An arginine projects from a helix beside an exposed strand on the target, an archaeal Lrp/AsnC family transcriptional regulator. An 87-residue minibinder pairs its first strand with that strand and rests its first helix against a neighbouring loop.

Target sequence: MQAFVLIGTEVGAEKEVLEELKRIESVKEAYIVYGIYDLLAKVIVKDTEELKNIVSNKIRQIERVRSTLTMIVAEGFTR

Starting binder sequence: GRLDLDIYVKGYNPRASEFQSRVVSIVFDLLRKFKREGEVSKRDLREFARKVREVAKELGISDYEIEIVESDEGVDITIEAHVSPHN

In silico complex, binder last:
Amino acid sequence: MQAFVLIGTEVGAEKEVLEELKRIESVKEAYIVYGIYDLLAKVIVKDTEELKNIVSNKIRQIERVRSTLTMIVAEGFTR
Amino acid sequence: GRLDLDIYVKGYNPRASEFQSRVVSIVFDLLRKFKREGEVSKRDLREFARKVREVAKELGISDYEIEIVESDEGVDITIEAHVSPHN
């Protein structure tokens, strides 16, 4: 299953948080973005229980992360 | 504090897409306030829940749950919905 996590950080912490995201195996893509949130991460896990664990115990534990929004992918494609 | 949200909408159909879209808009309004003020109040959370329930009602969605957990560290919000195709 795939999910996207939008991540809000403390001002100026975007690159530090991006580096921490690289250390999480289930985070397959991450980007610093413009907007209300500061980063977008793509997470690939086996099920919702694992997703909740990764978000709660890994992503949200990154220092200077102030907010997150997790959305499960219902359907999609890549080229 | 922190403000963390999870939206879990099951269903690939127009009602599911509209529910998620409108709920995300309500979430962004709450997040803008959080980013501006550094916190959200109990009144903000009650209004948030009311708006989400109103969207569910307008779309005829009954299989959903809103969970709001407040702690010393912040607020965790989970929205789960199962939306079947209708009409």

Every structure and binding verdict here comes from computation, not measurement. The arginine is target Arg60; residues not marked as the target's belong to the binder. Each design is compared with the parent sequence, the best one so far, and a swap is carried forward only where stated.

Is Gln20Ala good or bad for binding?

Prediction: Bad. Gln20, on the first helix, only grazes target Met71, yet with alanine the binder cannot be placed reliably on the target. So faint a contact does not explain the loss.

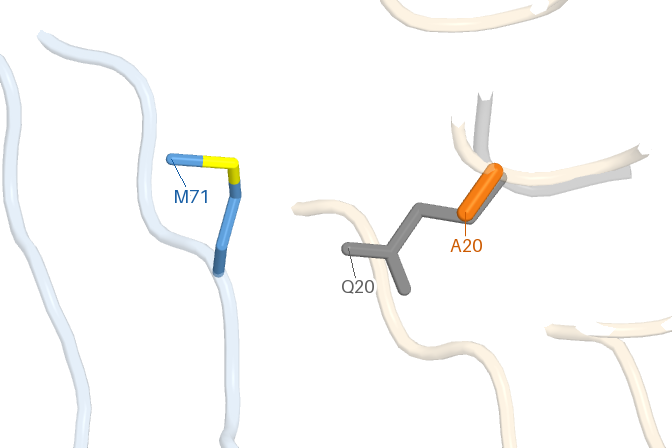
Gln20Ala near target Met71, with the old side chain gray, the new one orange and target residues blue. Throughout, dashed lines are the polar contacts of just the one model drawn; the text counts only contacts that most of the models share.

Does Lys35Gly strengthen or weaken the complex?

Prediction: Weakens it greatly. Lys35 hydrogen bonds from the first helix to the backbone of target Ile36, and the glycine design has no dependable bound arrangement. Glycine has no side chain and tends to loosen helices, either of which could contribute.

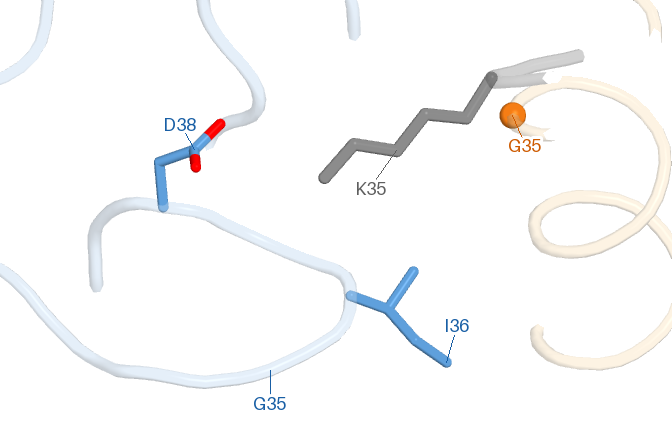
Lys35Gly beside target Gly35, Ile36 and Asp38.

Say we put Tyr12Lys into the binder. Gain, loss, or no real change?

Prediction: No real change. Tyr12, in a loop, lies against target Glu75. Lysine merely brushes target Ala74 and forms no salt bridge with the glutamate, despite its opposite charge. Elsewhere, Phe28 picks up contact with target Leu69.

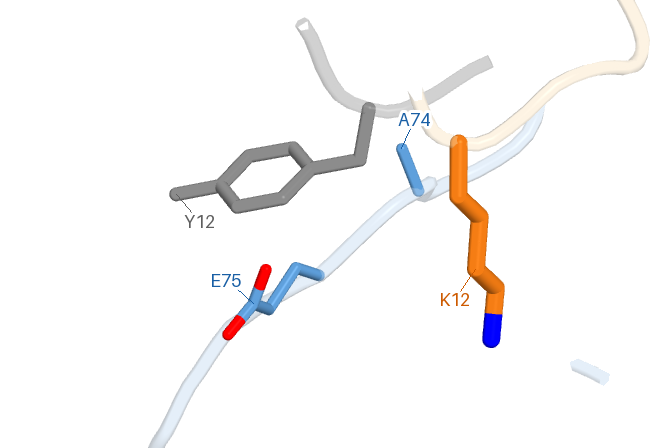
Tyr12Lys near target Ala74 and Glu75.

Might Leu3Arg make this a weaker binder?

Prediction: Yes, a weaker one. Leu3, in the first strand, pairs its backbone with target Arg66 and Thr68. With arginine, the binder's placement becomes uncertain. Positive charge so near target Arg66 may disturb the pairing.

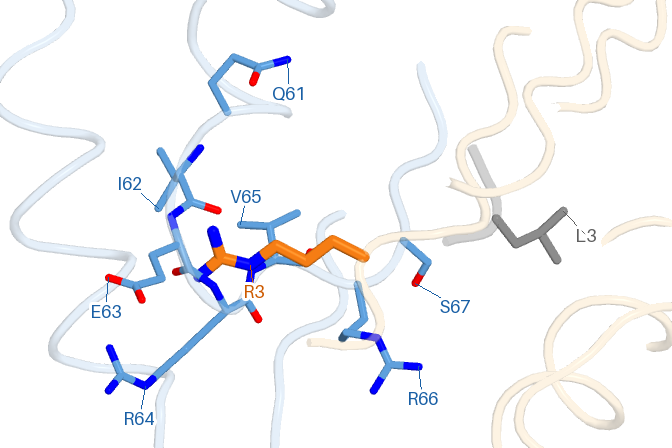
Leu3Arg, overlaid on the parent's pose, near target Arg64, Val65, Arg66 and Ser67.

What is the binding outcome of Ile7Leu?

Prediction: A large improvement. Both residues pair through the strand backbone with target Thr70, but leucine gives up isoleucine's packing against target Leu69. Meanwhile, Leu5 gains a backbone hydrogen bond to target Arg60, and Lys10 meets target Ile72. Moving the side chain's branch point may let the whole strand seat better. This design becomes the parent sequence.

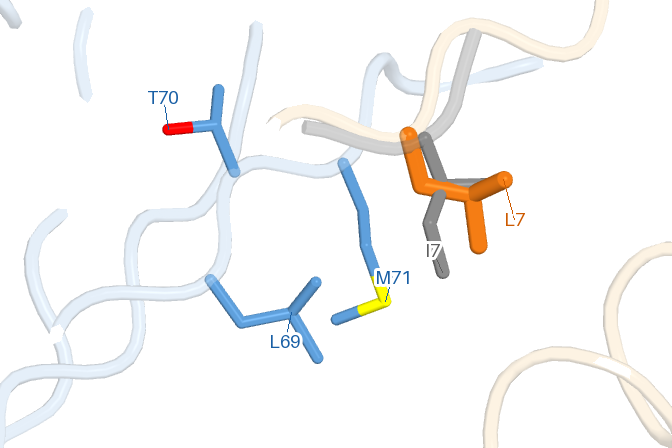
Ile7Leu beside target Leu69, Thr70 and Met71.

Good or bad for binding: Tyr8Gln?

Prediction: Very bad. From the first strand, Tyr8 spans target Thr48, Lys52 and Ile72, while glutamine reaches only the isoleucine. The recent Leu5 and Lys10 contacts vanish, though Phe34 meets target Ser67. A slim polar side chain probably cannot cover this patch as a ring does.

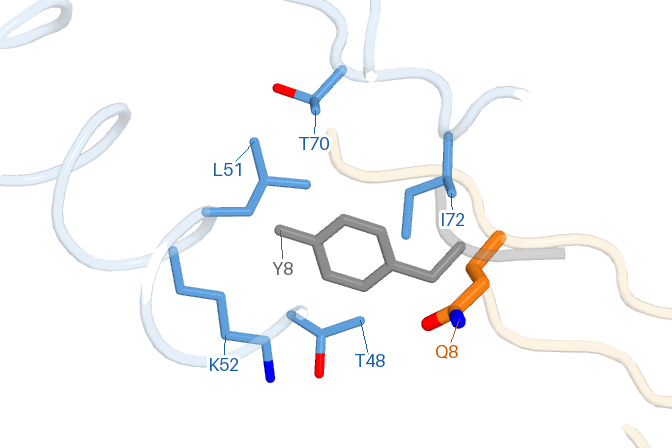
Tyr8Gln among target Thr48, Lys52 and Ile72.

Does Arg2Tyr make the complex stronger or weaker?

Prediction: Much weaker. Despite the like charge nearby, Arg2, early in the first strand, packs against target Arg60 and Val65 and hydrogen bonds to both backbones. Tyrosine keeps only the packing with target Arg60, which also loses its bond to Leu5 and its salt bridge to Asp6. Arginine's hydrogen bonds likely pin this end of the strand.

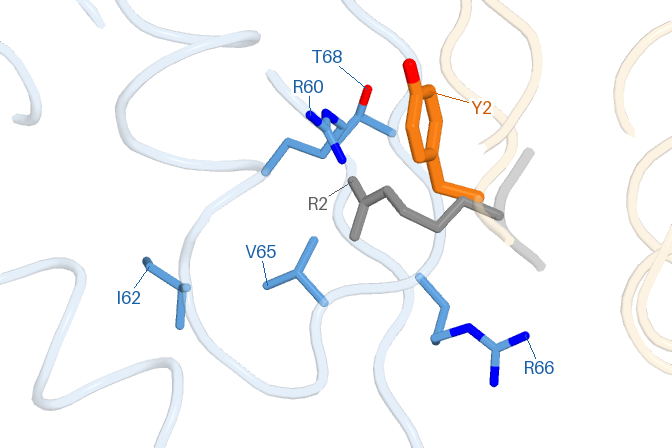
Arg2Tyr near target Arg60, Val65 and Arg66.

Suppose we introduce Leu5Val. Does binding gain, lose, or stay put?

Prediction: It stays put. Valine preserves the strand's backbone hydrogen bonds to target Arg60, Thr68 and Thr70 and adds packing against target Leu69. Tyr12 gains target Ala74, but Lys10 leaves target Ile72 and Phe28 leaves target Ile36, so the changes may cancel.

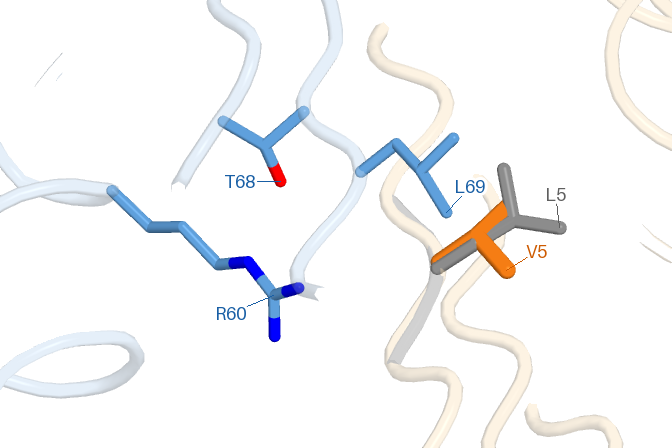
Leu5Val beside target Arg60, Thr68 and Leu69.

Would Leu7Arg leave the binder weaker?

Prediction: Yes, far weaker. Leu7 pairs with the backbone of target Thr70, whereas the arginine design finds no convincing way to dock. A charge is probably hard to accommodate beside the nonpolar target Leu69 and Met71.

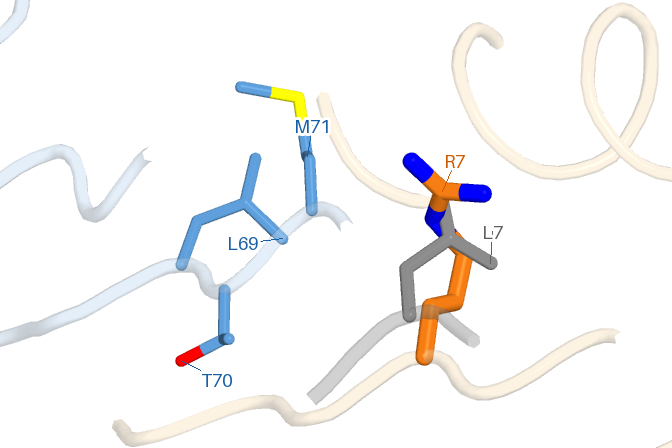
Leu7Arg beside target Leu69, Thr70 and Met71.

What does Arg2Asp do to binding?

Prediction: A large reduction. Aspartate contacts target Arg66 and forms a salt bridge with it, but the hydrogen bonds and packing with target Arg60 and Val65 are gone. Lys10 also loses target Ile72. As with tyrosine, losing arginine's hold on the target backbone seems the likely cause, and an attractive charge pair does not compensate.

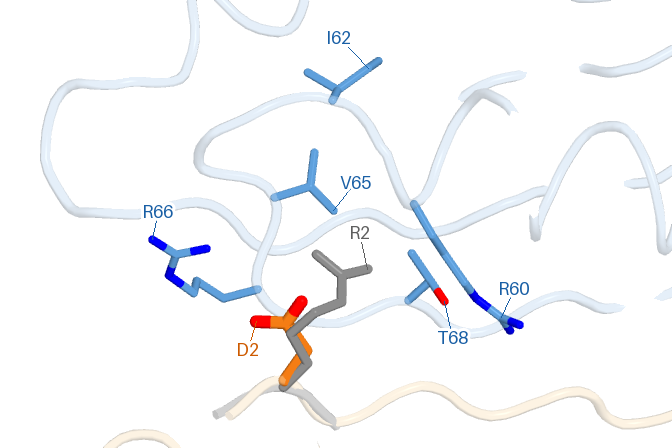
Arg2Asp near target Arg60, Val65 and Arg66.

Is Leu31Thr good or bad for binding?

Prediction: Good. On the first helix, threonine retains leucine's packing against target Ile36 and Tyr37 and adds a hydrogen bond to that tyrosine. Phe34 gains target Ser67, while Lys10 loses target Ile72. Having both a methyl and a hydroxyl plausibly suits this partly polar loop. The swap joins Ile7Leu in the parent sequence.

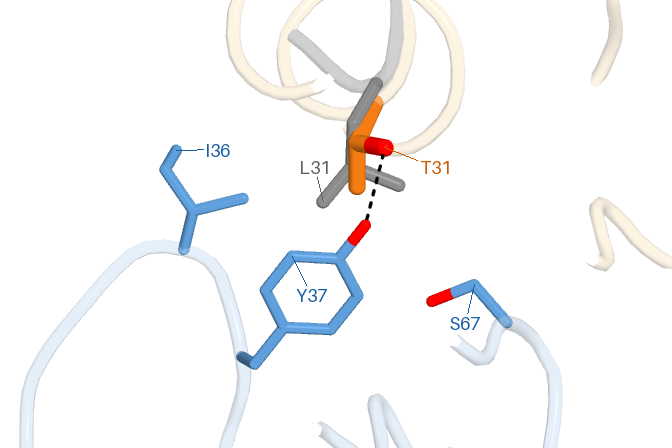
Leu31Thr near target Ile36, Tyr37 and Ser67.

With Thr31 in place, does Leu5Val strengthen or weaken the complex?

Prediction: It does neither. Valine again keeps the backbone hydrogen bonds and adds contact with target Leu69, this time with no shifts elsewhere. The position appears to work mainly through its backbone, with either side chain.

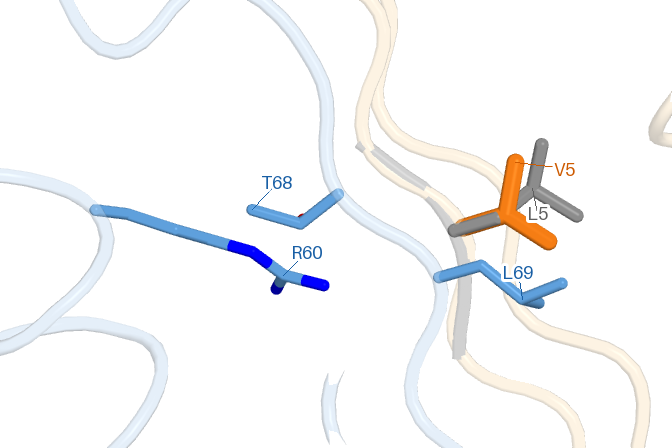
Leu5Val in the Thr31 background, beside target Arg60, Thr68 and Leu69.

Say we make Thr31Tyr. Gain, loss, or no real change?

Prediction: Loss. Tyrosine still lies against target Ile36 and Tyr37 and extends to target Ser67, but threonine's hydrogen bond disappears. Leu3 gains a backbone hydrogen bond to target Ser67 as Leu5 loses its own to target Arg60. The bulky ring may nudge the binder out of position.

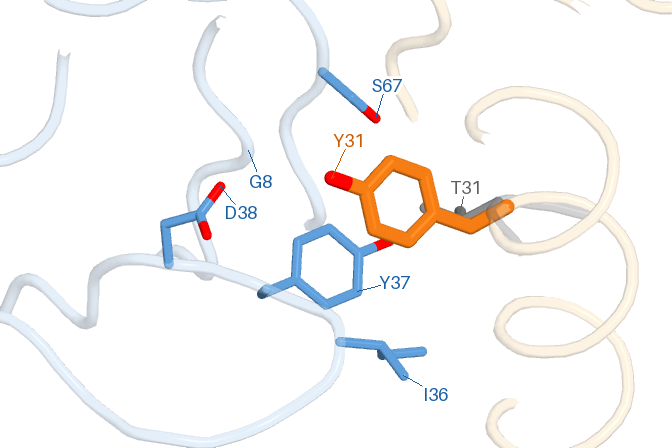
Thr31Tyr among target Ile36, Tyr37, Asp38 and Ser67.

Could Asp6Tyr make for a weaker binder?

Prediction: Yes, weaker. Asp6, in the first strand, forms a salt bridge with target Arg60 and a hydrogen bond with target Thr70. Tyrosine trades these for packing against target Leu51, Lys52, Thr70 and Ile72. Among other shifts, Tyr8 loses target Lys52, Arg2 moves from target Val65 to target Arg66, and Asp76 bridges to target Arg60. The original polar contacts seem worth more than the added packing.

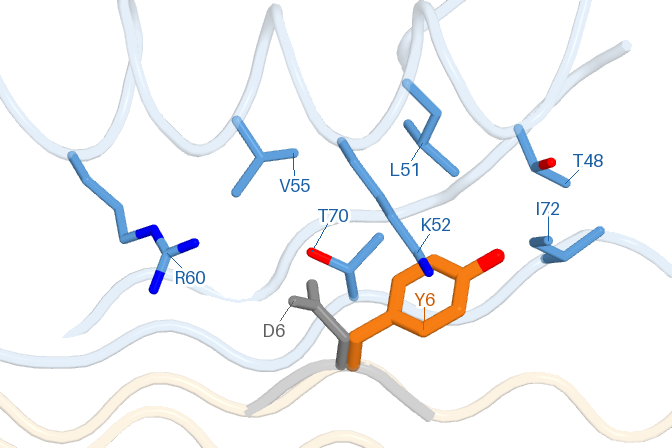
Asp6Tyr among target Leu51, Lys52, Arg60, Thr70 and Ile72.

How does binding respond to Tyr12Ser?

Prediction: It improves. Where tyrosine rests against target Glu75, serine hydrogen bonds to it. A short hydroxyl side chain may hold a donor at a suitable distance, which the longer lysine does not achieve. The swap is carried into the parent sequence.

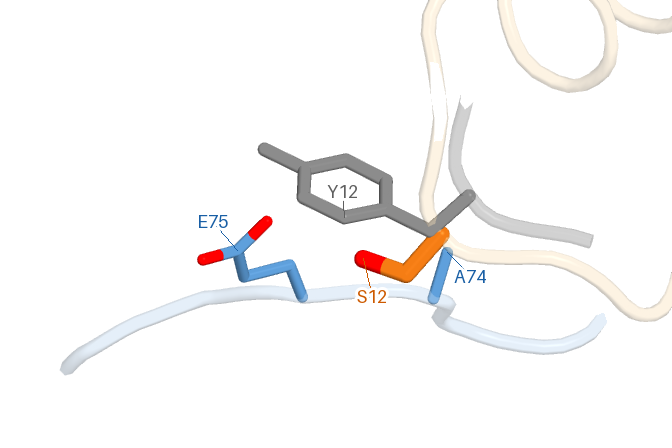
Tyr12Ser near target Ala74 and Glu75.

Good or bad for binding: the reversal Thr31Leu?

Prediction: Very bad. Threonine's packing and hydrogen bond at target Ile36 and Tyr37 are lost, and leucine only skims target Ser67, although Leu7 gains target Met71. This supports a role for the hydroxyl, but the contacts do not explain why leucine now misses a loop it reaches in earlier designs.

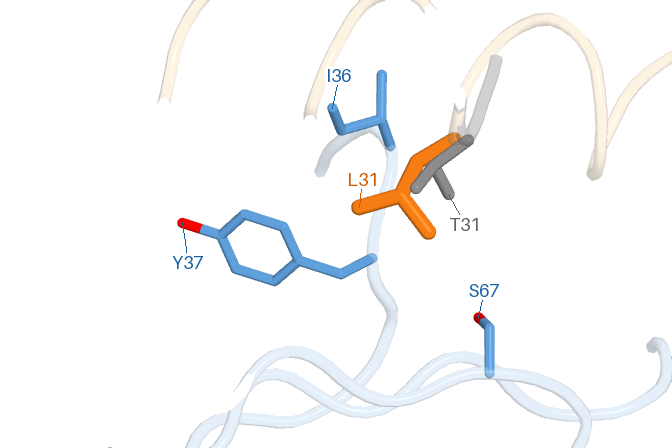
Thr31Leu near target Ile36, Tyr37 and Ser67.

Does Asp44Glu strengthen or weaken the complex?

Prediction: Neither. Position 44 is on the second helix, where neither acid makes lasting contact with the target. Lengthening the side chain while keeping its charge presumably leaves the interface undisturbed.

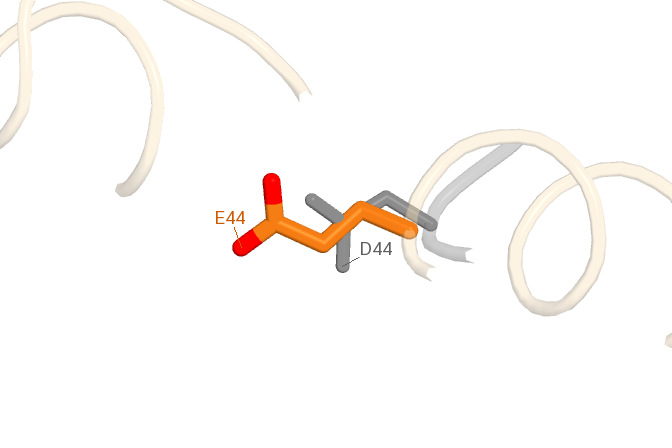
Asp44Glu, with no target residue close enough to draw.

The best design overall carries Ile7Leu/Tyr12Ser/Leu31Thr. Its interface is confidently modelled, and its predicted binding is far better than that of the start.

Final binder sequence: GRLDLDLYVKGSNPRASEFQSRVVSIVFDLTRKFKREGEVSKRDLREFARKVREVAKELGISDYEIEIVESDEGVDITIEAHVSPHN

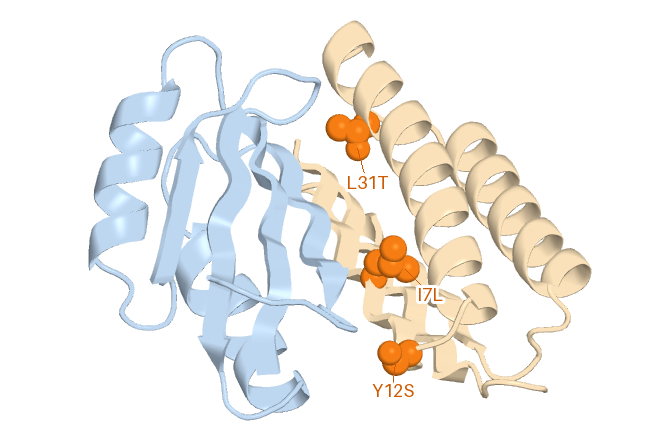
The final complex, with the target pale blue, the binder pale orange and the side chains changed by Ile7Leu/Tyr12Ser/Leu31Thr as orange spheres.

The predictions favor a binder whose strand pairs with target Arg66, Thr68 and Thr70 through nonpolar residues: leucine at positions 3 and 7, and leucine or valine at 5. Around target Arg60, they favor Arg2 bonding to the target backbone and the salt bridges of Asp4 and Asp6, though Asp4 is never varied. Position 8 suits an aromatic ring across target Lys52 and Ile72, and position 12 a small hydrogen bond donor for target Glu75.

On the first helix, the predictions favor keeping Gln20, with Thr31 bonding to target Tyr37 and Lys35 to the backbone of target Ile36. They argue against arginine at 3 or 7, glycine at 35, glutamine at 8, and giving up the hydrogen bonds at 2, 6 or 31 for more bulk or a new charge pair.